# Designing a nanobody against an archaeal DUF211 protein

A helical glutamate stands out at this site on an archaeal DUF211 domain-containing protein: the starting nanobody hydrogen bonds to it from two different loops. All structures here are modeled, so every effect on binding is a prediction, not a measurement.

Target: MVDSNIKRIVLDVLKPHEPELWYLAKELANMPSEVGISGVNITLMEIDARTESIKVTVEGQNLVYDIIKEKMREMNCAIHSIDQVIAGKKIVEEVHVPDLD

Starting nanobody: EVQLVESGGGLVQAGGSLRLSCAASGFTVSKNRMTWYRQAPGKEREWVAAILSDGSTYYADSVKGRFTISRDNSKNTVYLQMNSLKPEDTAVYYCNVNITLSSDDGYSYWGQGTQVTVSS

Folding the sequences together gives this model.
């Protein structure tokens, strides 16, 4: 019955030029507390004539992905992939292992 | 003791309506995120709808416009009004709450489920 304490989700997202990044970040950060978000980072990765590729990082406690996903969809943002998830009592960062090539 | 008891399921023809109830005890519905999930045979559990403590509601794409989540705080009960039912809505429907005791500790509680069967 499980400890589902998700502390970070990193999303690869495609959006139209609107909404702007600042509005998207504000809307996510202002969601009710039981969604679990305490901070949002949005980084522009690529921009073209019709769309923007962005990396959306949400951090907090007990993040509720389904609600975050639906909120994103309401703002015309398409989630291409979940690139990172951090769960549990600690934030365990990715360990870089050098290429042994 | 936290308990969730779903009711209101049944057999209904496509295009029909049903209202599911989730009677809760051991916690206050209005102070917690309440969620409906469903699970069809052979499929993974699917998130359906949620109502947050501030009253805001969220829906899966597959049910948006047809289903409405609501609550009656005086009865400590959550509802799922299901309209325009389709055979694809056939599933066991579960009510869920996650209760956080501390920043790192939380418990997920589920009801027994109520069967909804939509015939064509």
């Amino acid at each position: 019955m499980v400890d589902s304490n998700i502390k970070r989700i990193v999303l690869d997202v495609l959006k139209p030029h609107e909404p702007e990044l600042w509005y998207l970040a504000k809307e996510l950060a202002n969601m009710p507390s039981e969604v679990g978000i305490s901070g949002v980072n949005i980084t522009l990765m690529e921009i073209d004539a019709r769309t923007e590729s962005i990396k959306v990082t949400v951090e907090g406690q007990n993040l509720v992905y389904d609600i975050i996903k639906e909120k994103m969809r309401e703002m015309n943002c398409a989630i291409h992939s979940i690139d990172q998830v951090i769960a549990g009592k600690k934030i365990v960062e990715e360990v870089h292992v050098p290429d042994l090539d | 003791e936290v308990q969730l008891v779903e009711s209101g399921g049944g057999l209904v023809q496509a295009g029909g309506s049903l209202r599911l109830s989730c009677a809760a005890s051991g916690f206050t519905v209005s102070k917690n995120r309440m969620t409906w999930y469903r699970q069809a045979p052979g499929k993974e559990r699917e998130w359906v709808a949620a109502i947050l403590s501030d009253g805001s509601t969220y829906y899966a794409d597959s049910v948006k416009g047809r289903f409405t989540i609501s609550r009656d705080n005086s009865k400590n009960t959550v509802y799922l009004q299901m309209n325009s039912l389709k055979p694809e809505d056939t599933a066991v429907y579960y009510c869920n709450v996650n209760i956080t005791l501390s920043s790192d500790d939380g418990y997920s509680y589920w009801g027994q489920g109520t069967q909804v069967t939509v015939s064509s």

Numbering is sequential along each chain, with no antibody scheme. The glutamate is target Glu34. Mutations are always in the binder, and each variant is built on and compared with the best design so far.

## 1. A50L + N98D

Ala50 in CDR2 rests against target Ile67; Asn98 in CDR3 has no steady contact. The variant is predicted to bind far worse, and no reliable pose emerges. Leucine may crowd Ile67, though the added charge could also contribute.

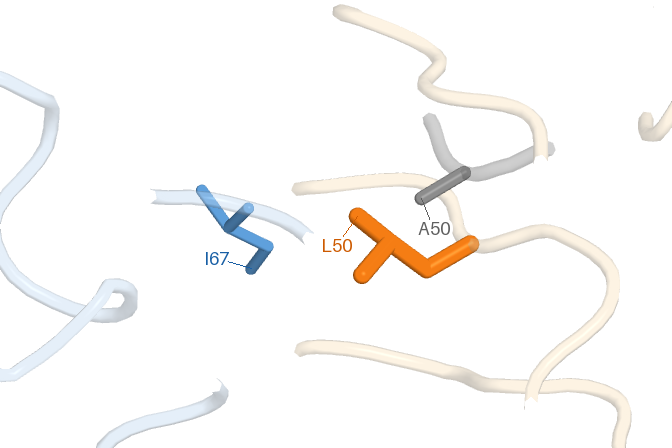
A50L beside target Ile67, with the old side chain gray, the new one orange and target residues blue. Only one of the repeated predictions is pictured each time, with dashes for its possible hydrogen bonds; a bond that most other predictions lack is treated as absent in the text.

## 2. S53D + S56T

In CDR2, Ser53 hydrogen bonds to target Glu34 through backbone and side chain, while Ser56 lacks a lasting contact. Predicted affinity falls sharply, leaving no trustworthy pose. Aspartate plausibly repels the glutamate that serine bonded.

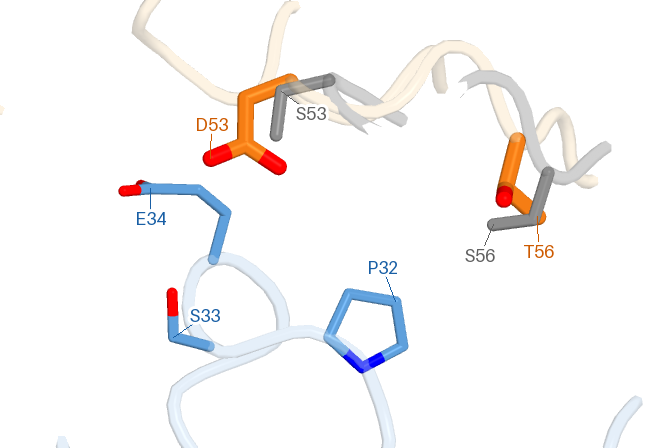
S53D + S56T with target Pro32, Ser33 and Glu34.

## 3. R33Y + S56M

Arg33 in CDR1 bonds to the backbone of target Glu34 and lies against Glu34, Val64 and Ile67; Ser56 is unengaged. The pair is predicted to be damaging. Tyr33 keeps the packing without the bond, Met56 finds no partner, and binder Ala50 loses target Ile67. The ring may fit awkwardly here.

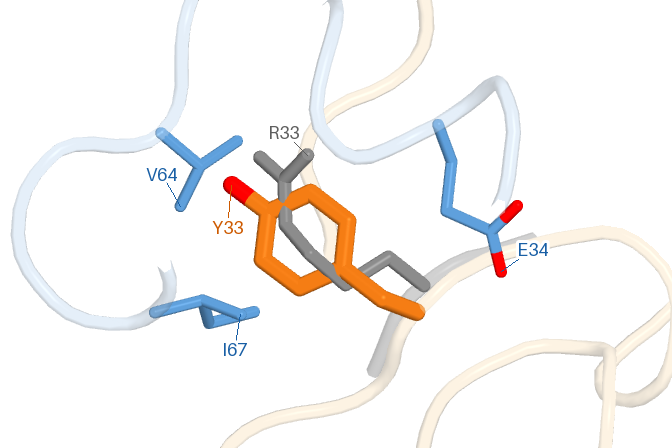
R33Y with target Glu34, Val64 and Ile67.

## 4. T100V + G106T

In CDR3, Thr100 grazes target Asn62, and Gly106 brushes target Val2 and Asp3. Predicted affinity rises, and both mutations carry forward. Val100 has no steady contact, but Thr106 bonds to Asn62 and pairs backbones with Asp3, which binder Asn98 now also bonds. These links probably anchor the loop.

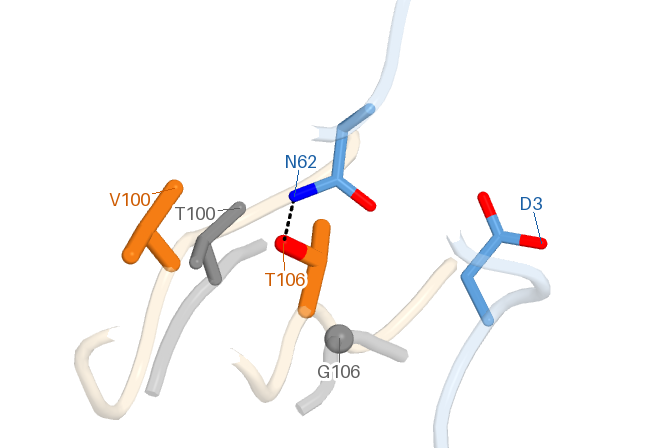
T100V + G106T with target Asp3 and Asn62.

## 5. Y58V + Y107M

Tyr58 in CDR2 covers target Met31, Ile67, Glu70 and Lys71; Tyr107 in CDR3 touches target Val2. This variant is predicted to bind much worse. Val58 reaches only Ile67 and Glu70, Met107 loses contact, and the pose shifts. Valine is probably too small to replace the ring.

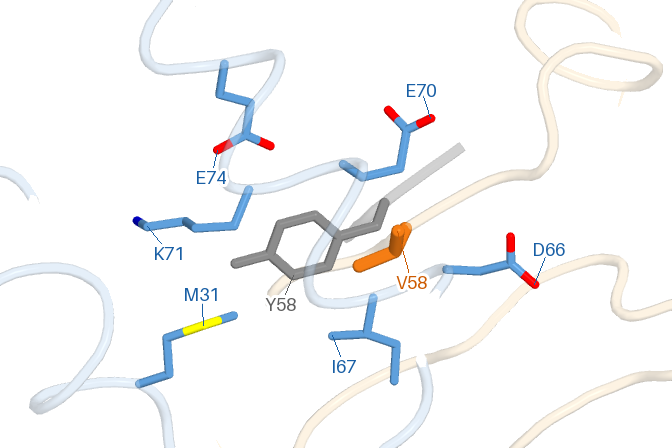
Y58V with target Met31, Asp66, Ile67, Glu70, Lys71 and Glu74.

## 6. R33P + Y58F

Arg33 bonds to target Glu34 and reaches Val64 and Ile67, while Tyr58 spans the neighboring surface. Predicted affinity falls. Phe58 preserves the ring's contacts, whereas Pro33 only touches Glu34, and binder Asn98 loses its bond to target Asp3. Proline is the likelier cause, although it is not tested alone.

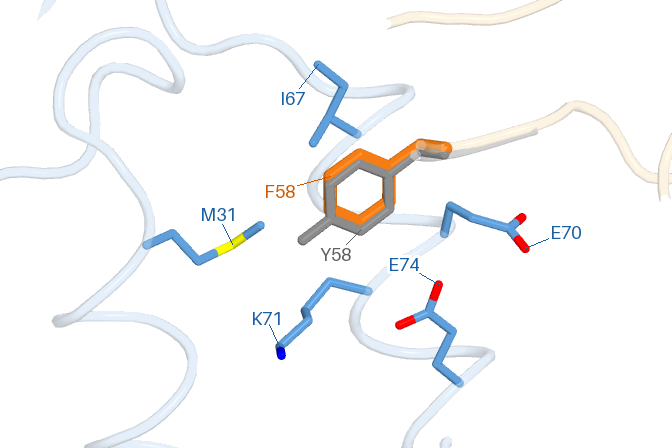
Y58F with target Met31, Ile67, Glu70, Lys71 and Glu74.

## 7. S53G + Y107K

Ser53 grips target Glu34, and Tyr107 leans on target Val2. Together the mutations are predicted to be damaging. Gly53 keeps only the backbone bond, and Lys107 makes no stable contact. Losing the serine hydroxyl may loosen the interface.

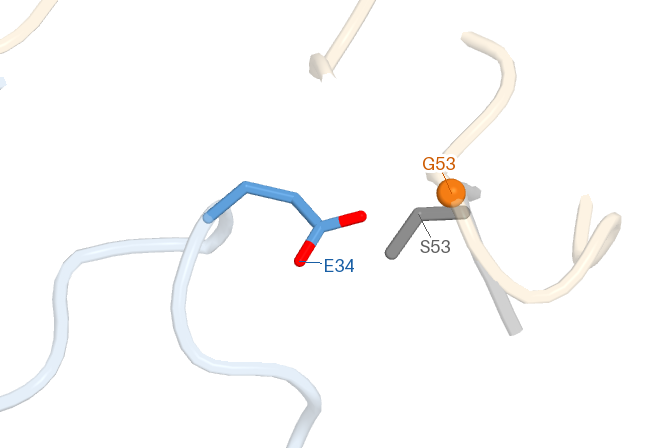
S53G with target Glu34.

## 8. S53N + D54T

Next to Ser53 and its bonds to target Glu34, Asp54 sits against target Pro32. Predicted affinity drops steeply. With no dependable pose the cause is uncertain, but this stretch of CDR2 may need a precise shape.

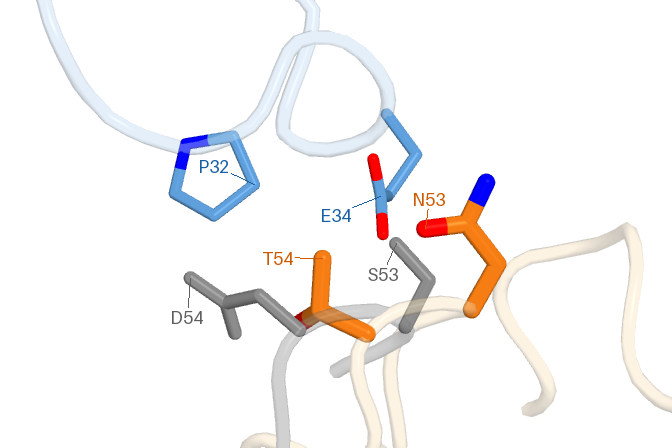
S53N + D54T with target Pro32 and Glu34.

## 9. S53H + S108F

Ser53 bonds to target Glu34, and Ser108 in CDR3 touches target Asp3. The variant is predicted to bind worse. Yet His53 keeps both kinds of bond and adds packing with target Pro32 and Glu34, while Phe108 still meets Asp3. The contacts do not explain the decline.

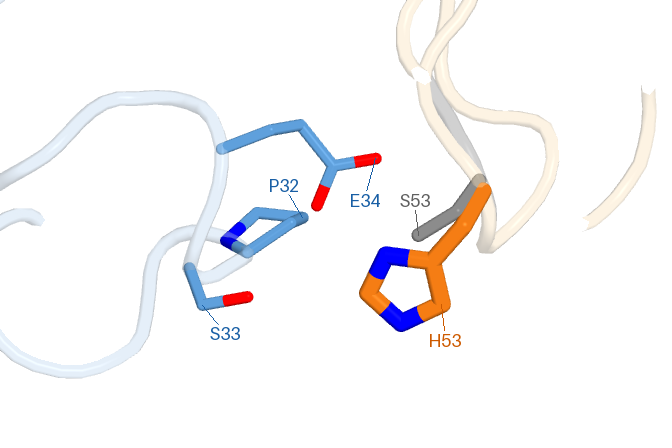
S53H with target Pro32, Ser33 and Glu34.

## 10. N98D + Y107M

Asn98 hydrogen bonds to target Asp3, and Tyr107 contacts target Val2. The pair is predicted to be tolerated, with little change, and is not kept. Asp98 puts like charges together, perhaps offset by Met107 touching target Met1 and Val2 and by a new salt bridge from binder Asp104 to target Lys7. This tolerance points toward A50L as the problem in variant 1, though the backgrounds differ.

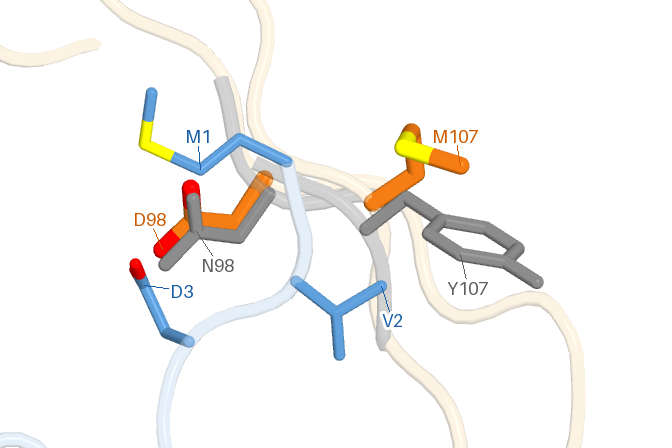
N98D + Y107M with target Met1, Val2 and Asp3.

## 11. D54T + Y59T

In CDR2, Asp54 meets target Pro32, and Tyr59 only skims target Glu70. Predicted affinity falls. Thr54 retains Pro32, and Thr59 has no steady partner. Binder Arg33 gains bonds but leaves target Val64, while binder Tyr58 and Asn98 lose target Lys71 and Asp3, respectively, suggesting an indirect effect.

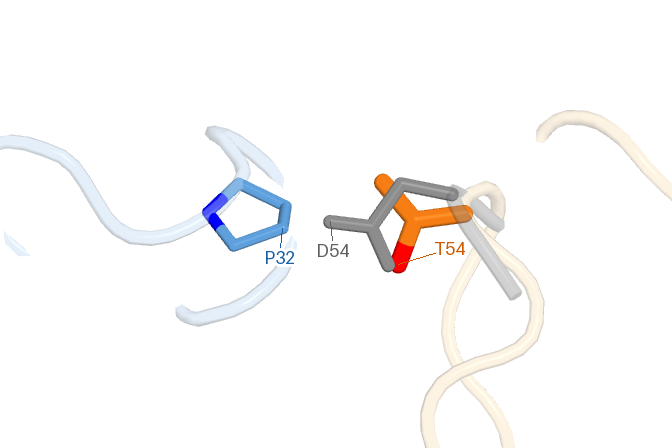
D54T with target Pro32.

## 12. R33L + N98R

Arg33 bonds to the backbone of target Glu34 and contacts Val64 and Ile67; Asn98 bonds to target Asp3. This combination is predicted to be advantageous and becomes the best design so far. Leu33 preserves the packing without the bond. Arg98 forms a salt bridge with Asp3 and bonds to the backbone of target Asn62. Leucine plausibly suits the hydrophobic patch and arginine the acidic surroundings, but their contributions cannot be separated.

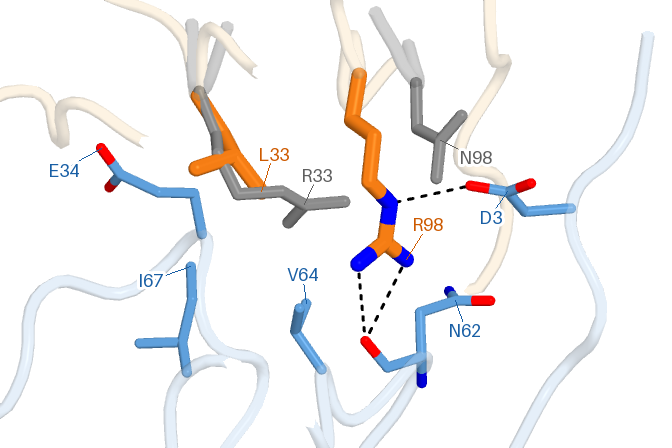
R33L + N98R with target Asp3, Glu34, Asn62, Val64 and Ile67.

## 13. Y107E + S108D

Tyr107 now lies against target Met1 and Val2, and Ser108 pairs backbones with Met1. Predicted affinity is about unchanged, and neither mutation is kept here. Glu107 loses contact and Asp108 merely brushes Val2, so these contacts with the target's N-terminus seem dispensable.

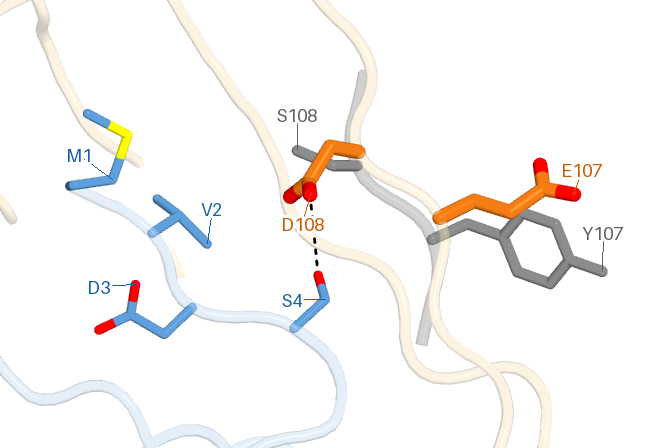
Y107E + S108D with target Met1, Val2, Asp3 and Ser4.

## 14. S53F + D54K

Ser53 holds target Glu34, while Asp54 adjoins target Pro32. The variant is predicted to bind worse. Both new residues make backbone bonds to Glu34, but the serine's side-chain bond and the Pro32 contact disappear. Binder Leu33 also loses target Glu34 and Ile67, suggesting that the added bulk disturbs nearby packing.

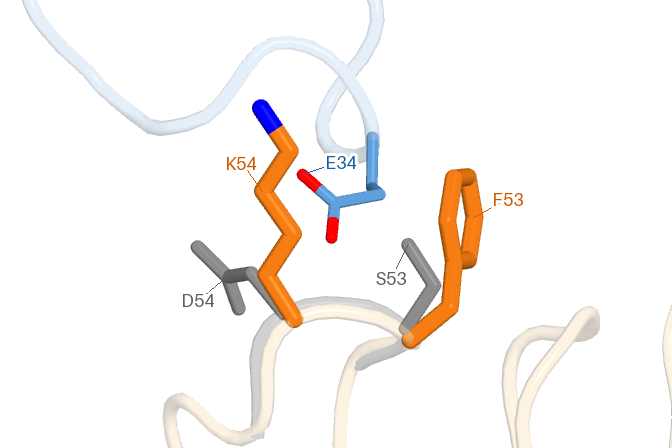
S53F + D54K with target Glu34, the old binder overlaid on the new pose.

## 15. Y58E + Y107H

Tyr58 now stretches across target Ile67, Glu70, Lys71 and Glu74; Tyr107 touches target Met1 and Val2. The mutations are predicted to be damaging. His107 retains Val2, while Glu58 packs only against Glu70 and brings its charge near Glu74. Reduced coverage and repulsion are likely reasons.

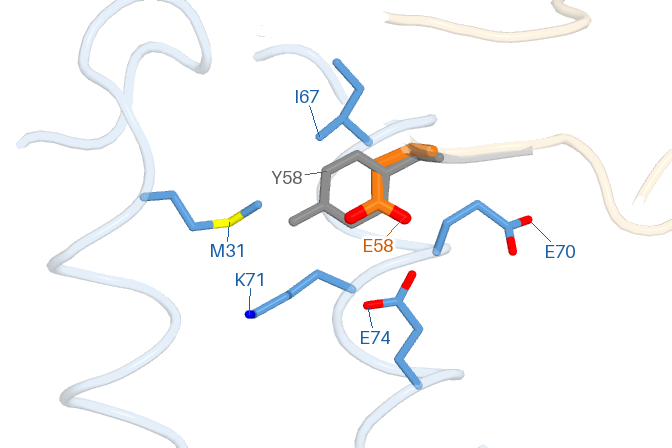
Y58E with target Met31, Ile67, Glu70, Lys71 and Glu74.

## 16. T57I + S108D

Thr57 in CDR2 makes glancing contact with target Glu74, and Ser108 bonds to the backbone of target Met1. The variant is predicted to bind better, and both mutations are kept. Neither new residue holds a steady contact. Instead, binder Trp47 gains target Ile67, and binder Arg98 and Val100 settle against target Glu34, although Arg98 loses its salt bridge and Thr106 its bond to target Asn62. The benefit may come from this repacking.

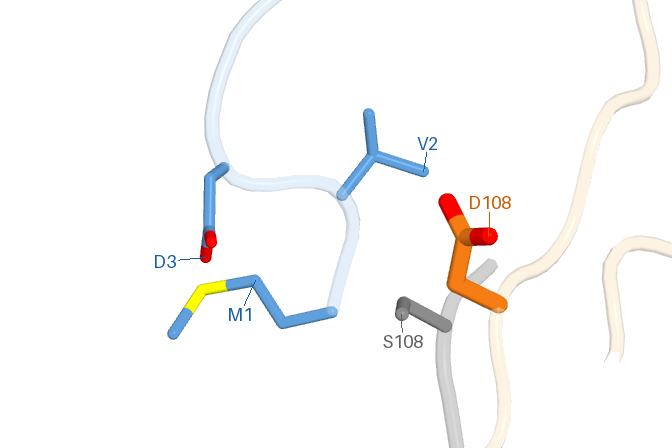
S108D with target Met1, Val2 and Asp3.

## The final design

Variant 16 is the best overall, carrying R33L + T57I + N98R + T100V + G106T + S108D. It is predicted to bind far better than the start, with moderate confidence in the modeled interface.

Final nanobody: EVQLVESGGGLVQAGGSLRLSCAASGFTVSKNLMTWYRQAPGKEREWVAAILSDGSIYYADSVKGRFTISRDNSKNTVYLQMNSLKPEDTAVYYCNVRIVLSSDDTYDYWGQGTQVTVSS

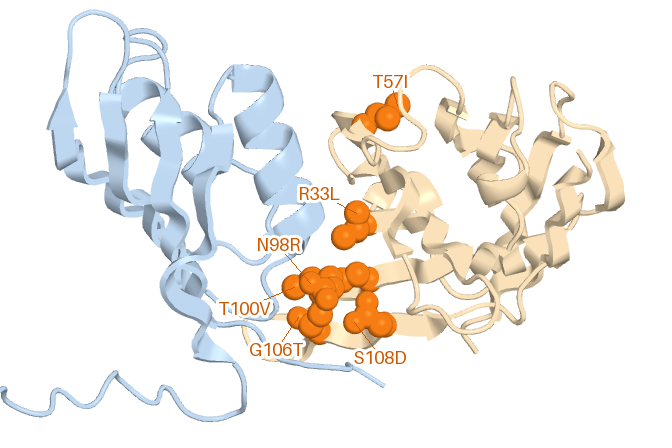
The final complex, target pale blue and binder pale orange, with side chains that differ from the start as orange spheres.

## What this target wants

Because the mutations come in pairs, individual preferences remain inferences. Around target Glu34, the predictions favor a small hydrogen-bonding serine at binder position 53, with Leu33, Arg98 and Val100 packed alongside. Arg98 and Thr106 also engage target Asn62.

Target Ile67 is the hydrophobic center, surrounded by binder Leu33, Trp47, Leu52, a small Ala50 and an aromatic Tyr58. At the rim, binder Asp54 touches target Pro32, while framework Asp61 and Lys64 form salt bridges with target Arg73 and Glu70, respectively; those bridges are never tested directly.

The predictions argue against replacing Ser53 or Asp54, enlarging Ala50, putting proline or tyrosine at 33, or making position 58 small or acidic. Binder positions 107 and 108 appear more forgiving.